Q: What chemical problem does this site pose for a binder?

A: The target, a CobQ/CobB/MinD/ParA nucleotide binding domain-containing protein from Acidianus, presents a glycine-rich loop with exposed backbone, flanked by hydrophobic patches and scattered positive charges. A binder has to cover the greasy surfaces without leaving polar groups stranded. All the structures here are computed rather than measured, and so is every verdict on whether binding strengthens, weakens or holds.

Q: Here is the target: MIRITFVSPKGGVGKSTIIYYVTKLLSDKFKTLIVDLTDSATLSRLFGIQNNILADDGYFADKGNVGVISFSRISNNDNLDLEKITLKYKEILGDYSLILVEYPIHFYSKSIKIEYEIFNSLLKTKNYIFSVTIPQDIIIKSTLNYTSSLISYLSSINKDIYDEALIINMVKDIKIKDVANYHNNVFSIKFNYDLIFKGFYNVDPPDDFLQISKFIENLIE

And here is the starting minibinder: MLGVLVMMFSGEIDEEEFEKIVKYFAPPVQEKIRELWENFEDASEEEIREVLEAILEDLEETGNEHAIEFAVNFDDYVEILVLLRDLQRARH

Predicted structure:
Amino acid sequence: MIRITFVSPKGGVGKSTIIYYVTKLLSDKFKTLIVDLTDSATLSRLFGIQNNILADDGYFADKGNVGVISFSRISNNDNLDLEKITLKYKEILGDYSLILVEYPIHFYSKSIKIEYEIFNSLLKTKNYIFSVTIPQDIIIKSTLNYTSSLISYLSSINKDIYDEALIINMVKDIKIKDVANYHNNVFSIKFNYDLIFKGFYNVDPPDDFLQISKFIENLIE
Amino acid sequence: MLGVLVMMFSGEIDEEEFEKIVKYFAPPVQEKIRELWENFEDASEEEIREVLEAILEDLEETGNEHAIEFAVNFDDYVEILVLLRDLQRARH
């Protein structure tokens, strides 16, 4: 079992699309759990989830080799039964080989703190951070700085966390050597009009996702 | 949607490329986006907000899956476009 957390300081960079296609490419080999912490809840809604883990039901969808669970929108005003949440998560986590986590843009979010503390109380595994950005230098640099701050914060909870990869989405015409200095492992995904305007679940995975999925497969091994 | 907005308003695409993107929106919204694109360096924050509101309404009316994400991140999108505008002003 490994954990991969997709992060960005900005919404609309394509984290949900990347997670969806990685899941589609790997879930036949590795039973995959998607953990959605985002405010937009795109992947949760796609799988019919209407609630978060605080509710009695409607927070988890089981699609065989793919599961989806929502930790979205946990606020400071919520009454938290941590023992109940821990038991729910424990019962679900034991079935999966690959955990793909989508973070909200605010890393001080209560959802992040609660989910990460509970997860680490149940399992000891490496947490690989995949930052997601778009091809604009200021936004890329902001993403790198954000990721460094996020890892510093999460390391106060569990030190087994790694800044593993940078994914630059929606590139028009970018060469790997032009961006290789940003990170040890850099992936690019070409701009695709159909992914944005027709819905990514209606489009076959572009080949750019094969490299990312193969990299993740090697981390599992 | 942020990647689309950044691509359109980066100052790095020509009119032919811009028109390929903008055609995905309804014609009244296309015209608002085009006007903003042509006059971007002179746009006020309020003008930027008005165009982003029109884009959001178009996404909602067509049932586009990105509508909720756009709405949740609306203020951030405004800030990014203002940043891009200011970067282009600084080139001149």
């Amino acid at each position: 079992m490994i954990r991969i957390t997709f992060v960005s300081p900005k919404g609309g960079v394509g984290k949900s699309t990347i997670i969806y296609y990685v899941t589609k490419l790997l879930s036949d080999k590795f039973k995959t759990l998607i953990v959605d912490l985002t405010d937009s809840a795109t992947l949760s809604r796609l799988f019919g989830i209407q609630n978060n883990i605080l509710a009695d039901d409607g927070y988890f969808a089981d699609k065989g080799n793919v599961g989806v669970i929502s930790f979205s929108r946990i606020s400071n005003n919520d009454n938290l039964d941590l023992e109940k949440i821990t038991l729910k998560y424990k019962e679900i986590l034991g079935d999966y080989s690959l955990i793909l986590v989508e973070y909200p843009i605010h890393f001080y979010s209560k959802s992040i703190k609660i989910e990460y503390e509970i997860f680490n109380s149940l399992l000891k595994t490496k947490n690989y951070i995949f930052s997601v950005t778009i091809p604009q230098d200021i936004i890329i640099k902001s993403t790198l700085n954000y990721t460094s701050s996020l890892i510093s914060y999460l390391s106060s909870i569990n030190k087994d966390i790694y800044d593993e990869a940078l994914i630059i989405n929606m590139v028009k015409d970018i060469k790997i050597k032009d961006v290789a200095n940003y990170h040890n492992n850099v992936f690019s995904i070409k701009f695709n009009y159909d992914l944005i305007f027709k819905g990514f679940y209606n489009v076959d995975p572009p080949d750019d996702f094969l490299q990312i999925s193969k990299f993740i497969e090697n981390l599992i091994e | 949607m942020l990647g689309v907005l950044v691509m359109m308003f980066s100052g790095e695409i020509d009119e032919e490329e811009f028109e390929k993107i903008v055609k995905y929106f309804a014609p009244p919204v296309q015209e608002k986006i085009r006007e903003l694109w042509e006059n971007f360096e002179d746009a006020s924050e309020e003008e930027i907000r008005e165009v982003l509101e029109a884009i959001l309404e178009d996404l909602e009316e067509t049932g586009n899956e990105h509508a909720i994400e756009f709405a949740v991140n609306f203020d951030d999108y405004v800030e990014i476009l203002v940043l891009l505008r200011d970067l282009q002003r600084a080139r001149h």

Each step makes a replacement in the binder's running best. How does Ile80Phe fare?

A: It is favored by the calculation and becomes the running best. In the binder's fifth helix, Ile80 lies against the target's Lys10 and Ile139. Phenylalanine keeps Ile139 and trades Lys10 for Gln136, while binder Asn73 gains contact with target Gly11. The broad ring may cover this partly hydrophobic surface more fully.

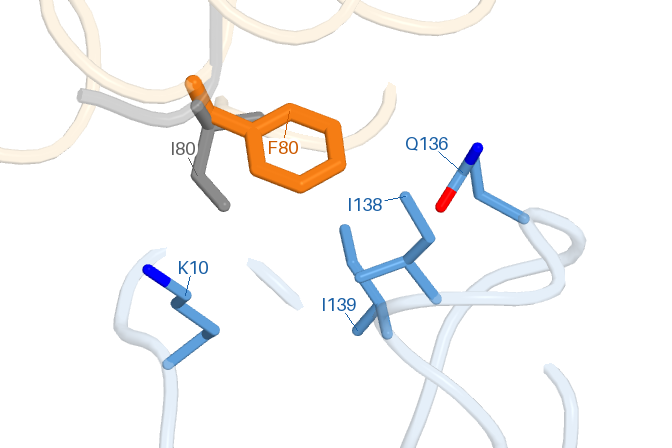
Ile80Phe near target Lys10, Gln136, Ile138 and Ile139, with the old side chain gray, the new one orange and target residues blue. The close-ups each come from a single predicted structure, whose polar contacts are dashed; only those that persist from model to model count as bonds in the text.

Q: What about Leu5Val, in the first helix?

A: The calculation disfavors it. Neither side chain has a lasting contact with the target, so the effect is probably indirect. Valine is smaller and less suited to helices, and might shift the binder's fold. Binder Asn73 and Tyr77 both lose target Gly11, although binder Glu69 gains contact with Gly12.

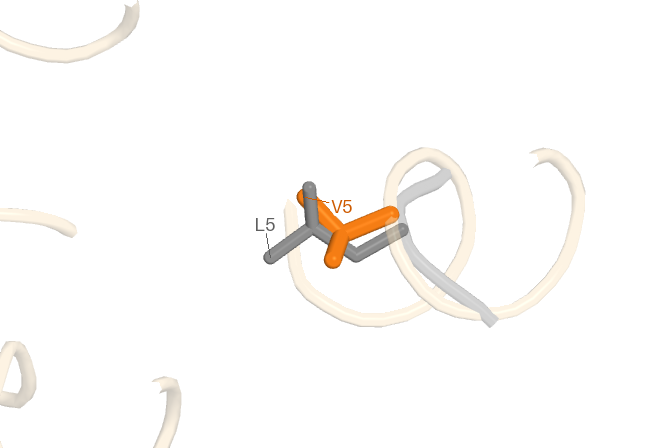
Leu5Val, with no target residue near enough to draw.

Q: And Glu65Arg, in the loop before the fifth helix?

A: Reversing this charge is disfavored. Glu65 rests against the target's Gly199, Phe200 and Tyr201, with a hydrogen bond to the Phe200 backbone. Arginine bonds to the Leu195 backbone instead and loses Tyr201, and binder Glu69 leaves target Ser40. A long, charged side chain may fit poorly beside these aromatic residues.

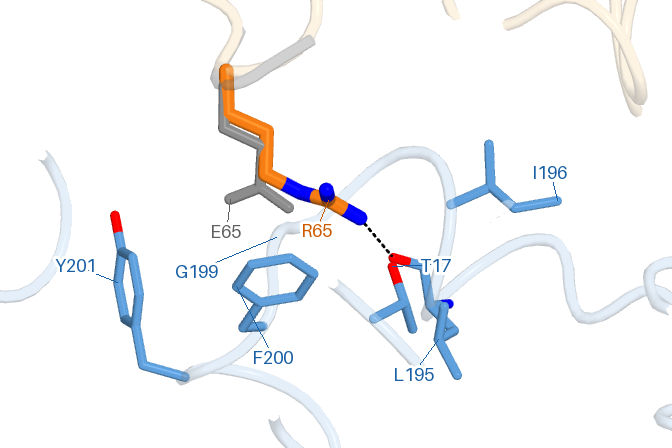
Glu65Arg with target Leu195, Gly199, Phe200 and Tyr201.

Q: What does Val4Tyr do?

A: It is disfavored by the calculation. From the first helix, Val4 meets the target's hydrophobic Phe191 and Ile196. Tyrosine keeps both and adds a hydrogen bond to the Asn192 backbone, but binder Asn73 and Tyr77 lose target Gly11. Its bulk may nudge the binder out of position, costing more than the new bond returns.

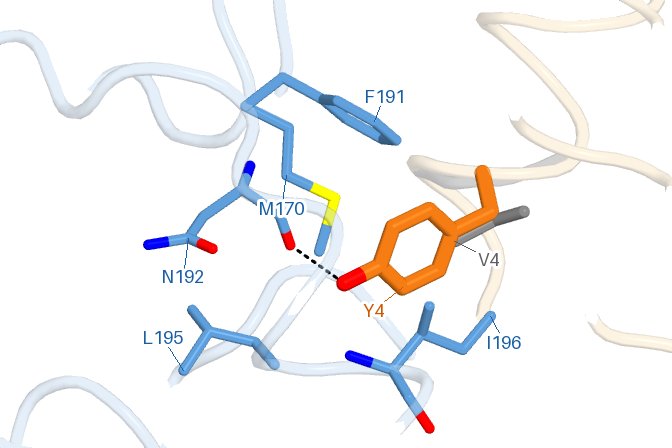
Val4Tyr with target Phe191, Asn192 and Ile196.

Q: How is Leu2Asn judged?

A: The calculation strongly disfavors it. Leu2, at the start of the first helix, nestles against the target's Lys10, Gly12 and Ile134 and makes a backbone-to-backbone hydrogen bond with Gly12. Asparagine gives all this up for a bond to the Gly11 backbone. A new salt bridge from binder Asp76 to target Lys10 does not make up the difference. The short polar side chain probably leaves a hydrophobic space unfilled.

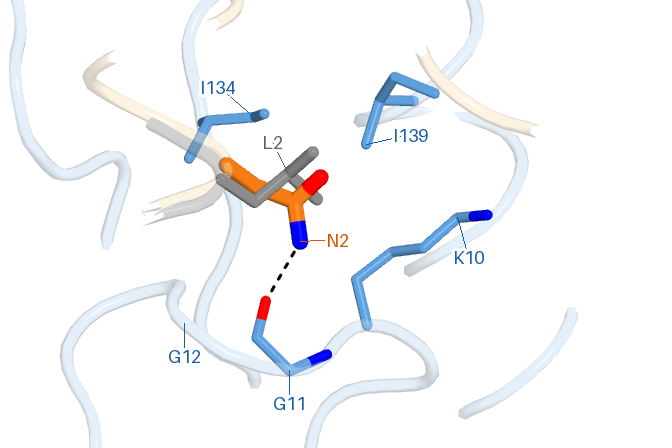
Leu2Asn with target Lys10, Gly11, Gly12 and Ile134.

Q: What happens with Glu17Gly, in the second helix?

A: This replacement is disfavored. Glu17 lies against the target's Lys172 and forms a salt bridge with it, whereas glycine only grazes Lys172 and Tyr193. The lost charge pair is a likely cause, but glycine also tends to loosen helices, and this step cannot separate the two effects.

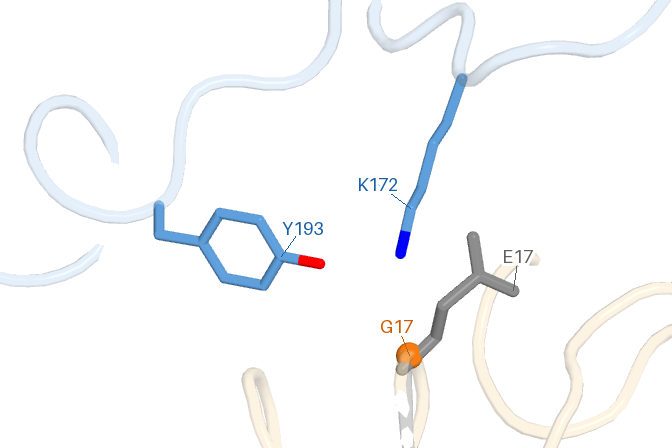
Glu17Gly with target Lys172 and Tyr193.

Q: How does Leu2Arg compare with the running best?

A: It is disfavored, though less severely than asparagine. Arginine's long stem preserves leucine's contacts with the target's Lys10, Gly12 and Ile134. The backbone bond to Gly12 survives, and a bond to Gly11 appears. However, a positive charge now sits close to Lys10, and that repulsion plausibly outweighs the gain.

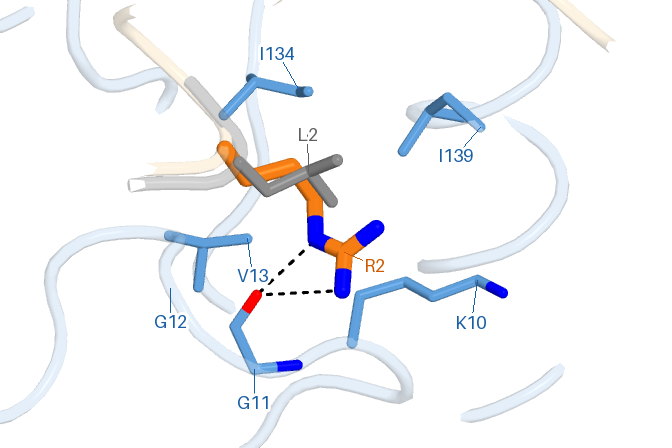
Leu2Arg with target Lys10, Gly11, Gly12 and Ile134.

Q: What is the verdict on Glu65Ile?

A: The calculation favors it, so it joins Phe80 in the running best. Isoleucine gives up glutamate's contacts with the target's Gly199 and Phe200, including the hydrogen bond. It keeps Tyr201 and reaches Thr42 and Leu46, while binder His66 settles against target Phe200. Taken with the arginine result, this suggests a niche better suited to a compact hydrophobic group than to either charge. Binder Asn73 loses target Gly11 here too, so that contact seems dispensable.

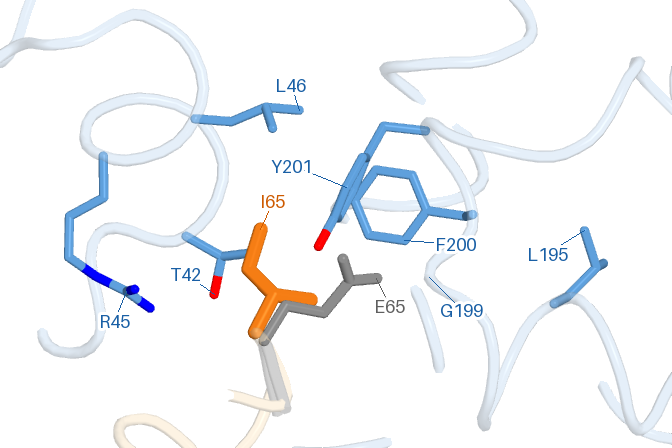
Glu65Ile with target Thr42, Leu46, Phe200 and Tyr201.

Q: What about Leu87Ile, late in the fifth helix?

A: The calculation is indifferent, and the running best keeps leucine. Leu87 leans on the target's Ile138, which isoleucine merely brushes. This contact at the edge of the interface apparently can loosen at little cost.

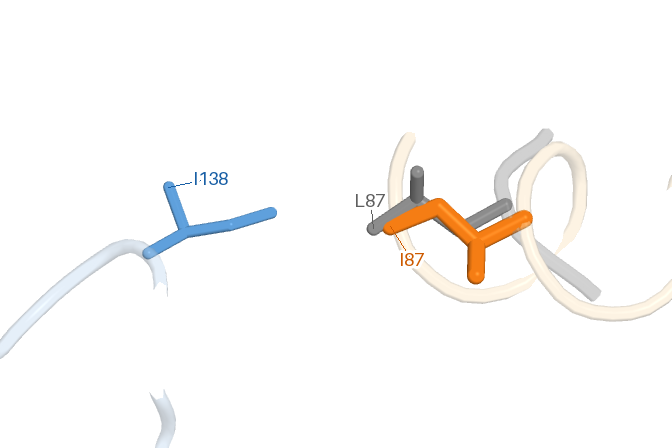
Leu87Ile with target Ile138.

Q: And Ile68Glu, early in the same helix?

A: It is neither favored nor disfavored, so isoleucine stays. Both side chains lie against the target's Ser40 and Arg45. Glutamate might be expected to pair with the arginine, but no salt bridge appears in the model. Elsewhere, binder Ile65 gains target Phe200, while binder Gly3 loses its backbone bond to target Gly12.

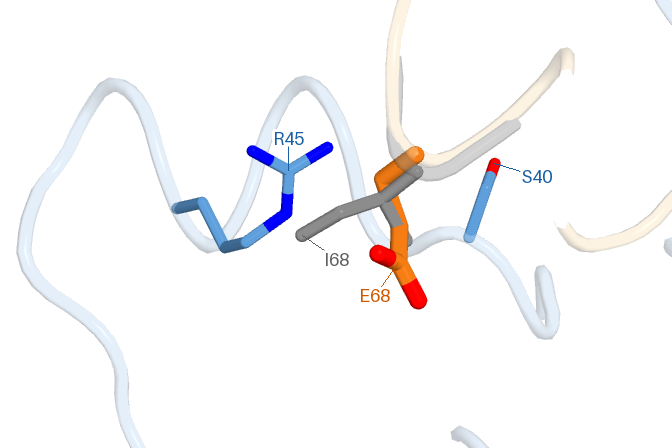
Ile68Glu with target Ser40 and Arg45.

Q: How does His66Asn turn out?

A: Predicted binding is about the same, and histidine remains. At the start of the fifth helix, His66 rests against the target's Phe200. Asparagine exchanges that for a hydrogen bond to the Ile196 backbone, and the two interactions seem to be of similar worth.

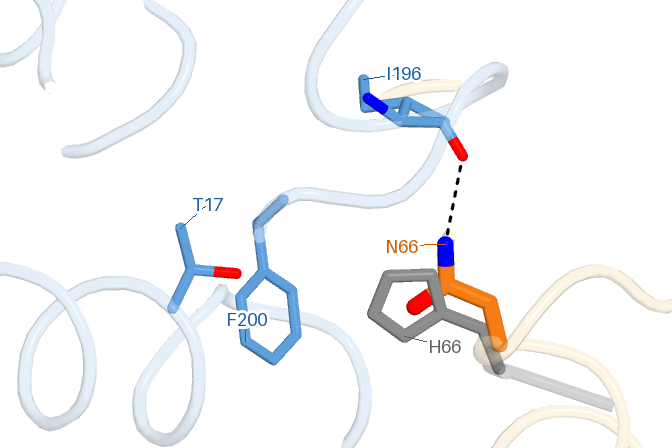
His66Asn with target Ile196 and Phe200.

Q: What comes of Gly3Leu, in the first helix?

A: It is heavily disfavored by the calculation. Gly3 makes a backbone hydrogen bond with the target's Gly12. Leucine reaches the target's Val13, Ile134, Asn169 and Met170, but that bond disappears, as do the backbone bonds from binder Met1 and Leu2 to Gly12. Binder Val4 also slips off target Phe191. The amide groups at a helix's start are free to donate hydrogen bonds, and the added bulk probably pries them away from the target's loop.

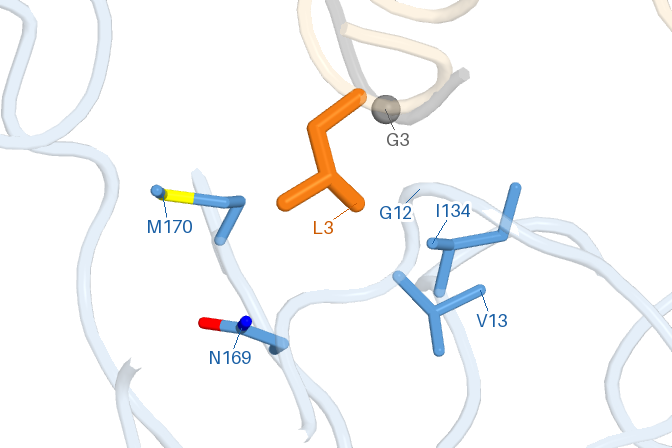
Gly3Leu with target Gly12, Val13, Ile134, Asn169 and Met170.

Q: Does Glu47Asp, in the fourth helix, change anything?

A: The calculation sees no real difference, and it is not kept. Neither residue holds a contact with the target, and the negative charge is preserved.

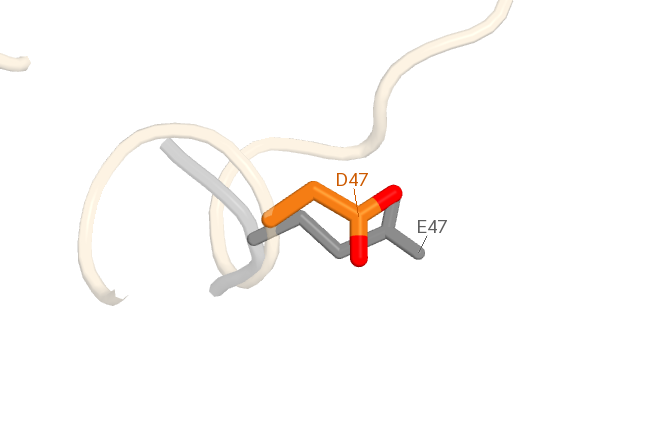
Glu47Asp, with no target residue within drawing range.

Q: What about Glu12Asp, in the loop after the first helix?

A: The outcome is neutral, and glutamate stays. Either acid makes only glancing contact with the target's Lys172, so shortening the side chain has little to disturb.

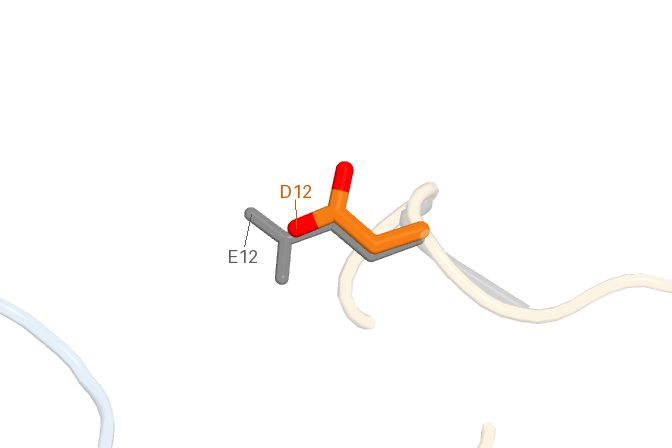
Glu12Asp, shown without target residues because none is close enough.

Q: And Glu12Ser?

A: It is likewise neither favored nor disfavored, and is not carried forward. Serine removes the charge, and the glancing contact becomes a hydrogen bond from the binder's backbone to target Lys172. Such an exposed bond competes with water, which may be why it adds so little.

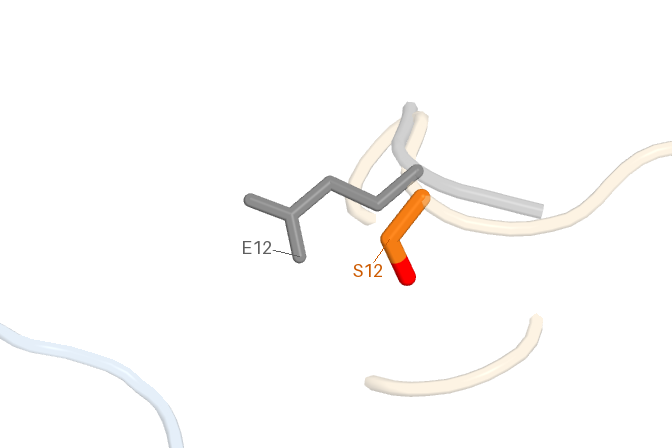
Glu12Ser, with no target residue near enough to show.

Q: How does the calculation treat Leu2Met?

A: It disfavors it. Methionine retains the contact and backbone bond with the target's Gly12 but loses Lys10 and Ile134. Binder Tyr77 also loses its contact and hydrogen bond with target Gly11. Methionine is hydrophobic too, so leucine's branched shape seems to matter as well as its greasiness.

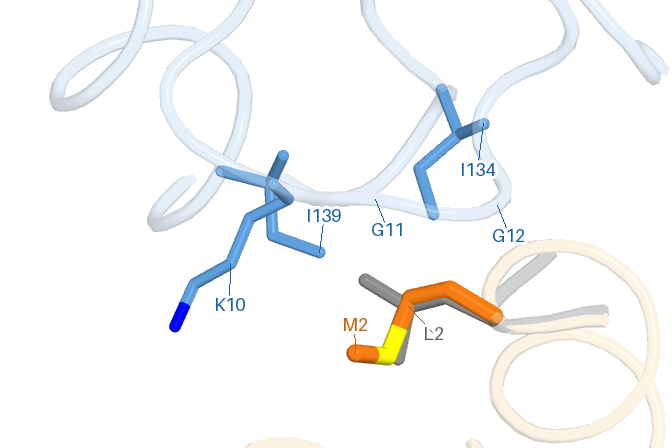
Leu2Met with target Lys10, Gly11, Gly12 and Ile134.

Q: What about Gly3Asn?

A: It is disfavored by a wide margin. Asparagine touches the target's Ile134 and Met170 but loses glycine's backbone bond to Gly12, and binder Phe80 leaves target Gln136. With polar and nonpolar side chains both faring so poorly here, lack of room is the likeliest explanation.

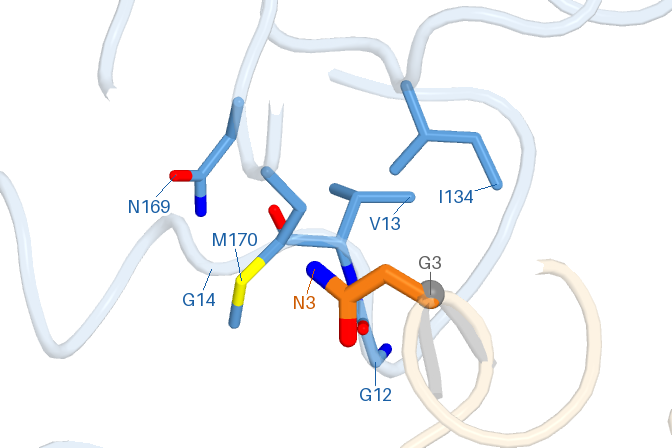
Gly3Asn with target Gly12, Ile134 and Met170.

Q: And Lys20Tyr, in the second helix?

A: The calculation rates it about level with the running best, so lysine stays. Both residues lie against the target's Tyr193, and binder Glu17 loses some contact with target Lys172. Lysine's hydrocarbon stem apparently serves as well as a ring.

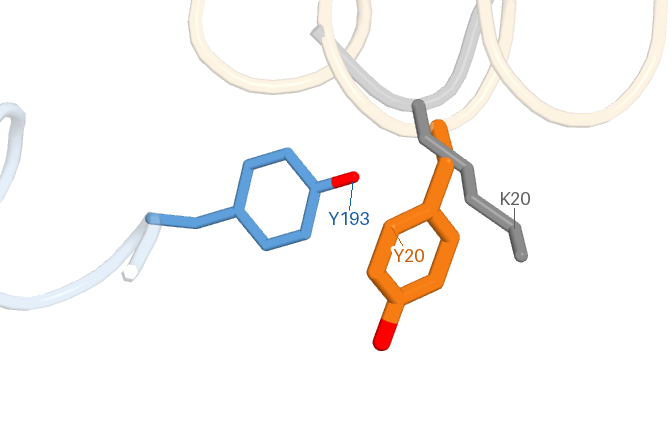
Lys20Tyr with target Tyr193.

Q: Which design comes out best overall?

A: The one carrying Glu65Ile/Ile80Phe. The calculation strongly favors it over the start, and its interface is predicted with confidence.

Its sequence is: MLGVLVMMFSGEIDEEEFEKIVKYFAPPVQEKIRELWENFEDASEEEIREVLEAILEDLEETGNIHAIEFAVNFDDYVEFLVLLRDLQRARH

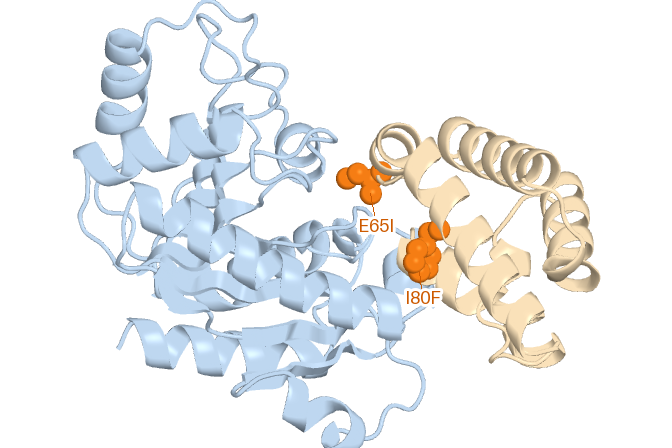
The final complex, with the target pale blue, the binder pale orange and the side chains that differ from the start as orange spheres.

Q: What, then, does this target want from a binder?

A: The predictions favor a first helix whose tip sits tight against the target's glycine-rich loop, with backbone hydrogen bonds to Gly12. That calls for glycine at binder position 3, leucine at 2 against target Lys10 and Ile134, and a small hydrophobic residue such as valine at 4 against target Phe191 and Ile196. Leucine is preferred to valine at 5, even without direct contact.

Around that anchor, they favor isoleucine at binder position 65 among target Thr42, Leu46 and Tyr201, phenylalanine at 80 against target Gln136 and Ile139, and glutamate at 17 paired with target Lys172. Binder positions 12, 20, 47, 66, 68 and 87 tolerate the replacements tried, without gain.

The predictions argue against adding a side chain at binder position 3, a bulky ring at 4, a charge at 65, glycine at 17, and polar, positive or unbranched residues at 2. They give little reward for an extra hydrogen bond when it comes at the expense of a close fit.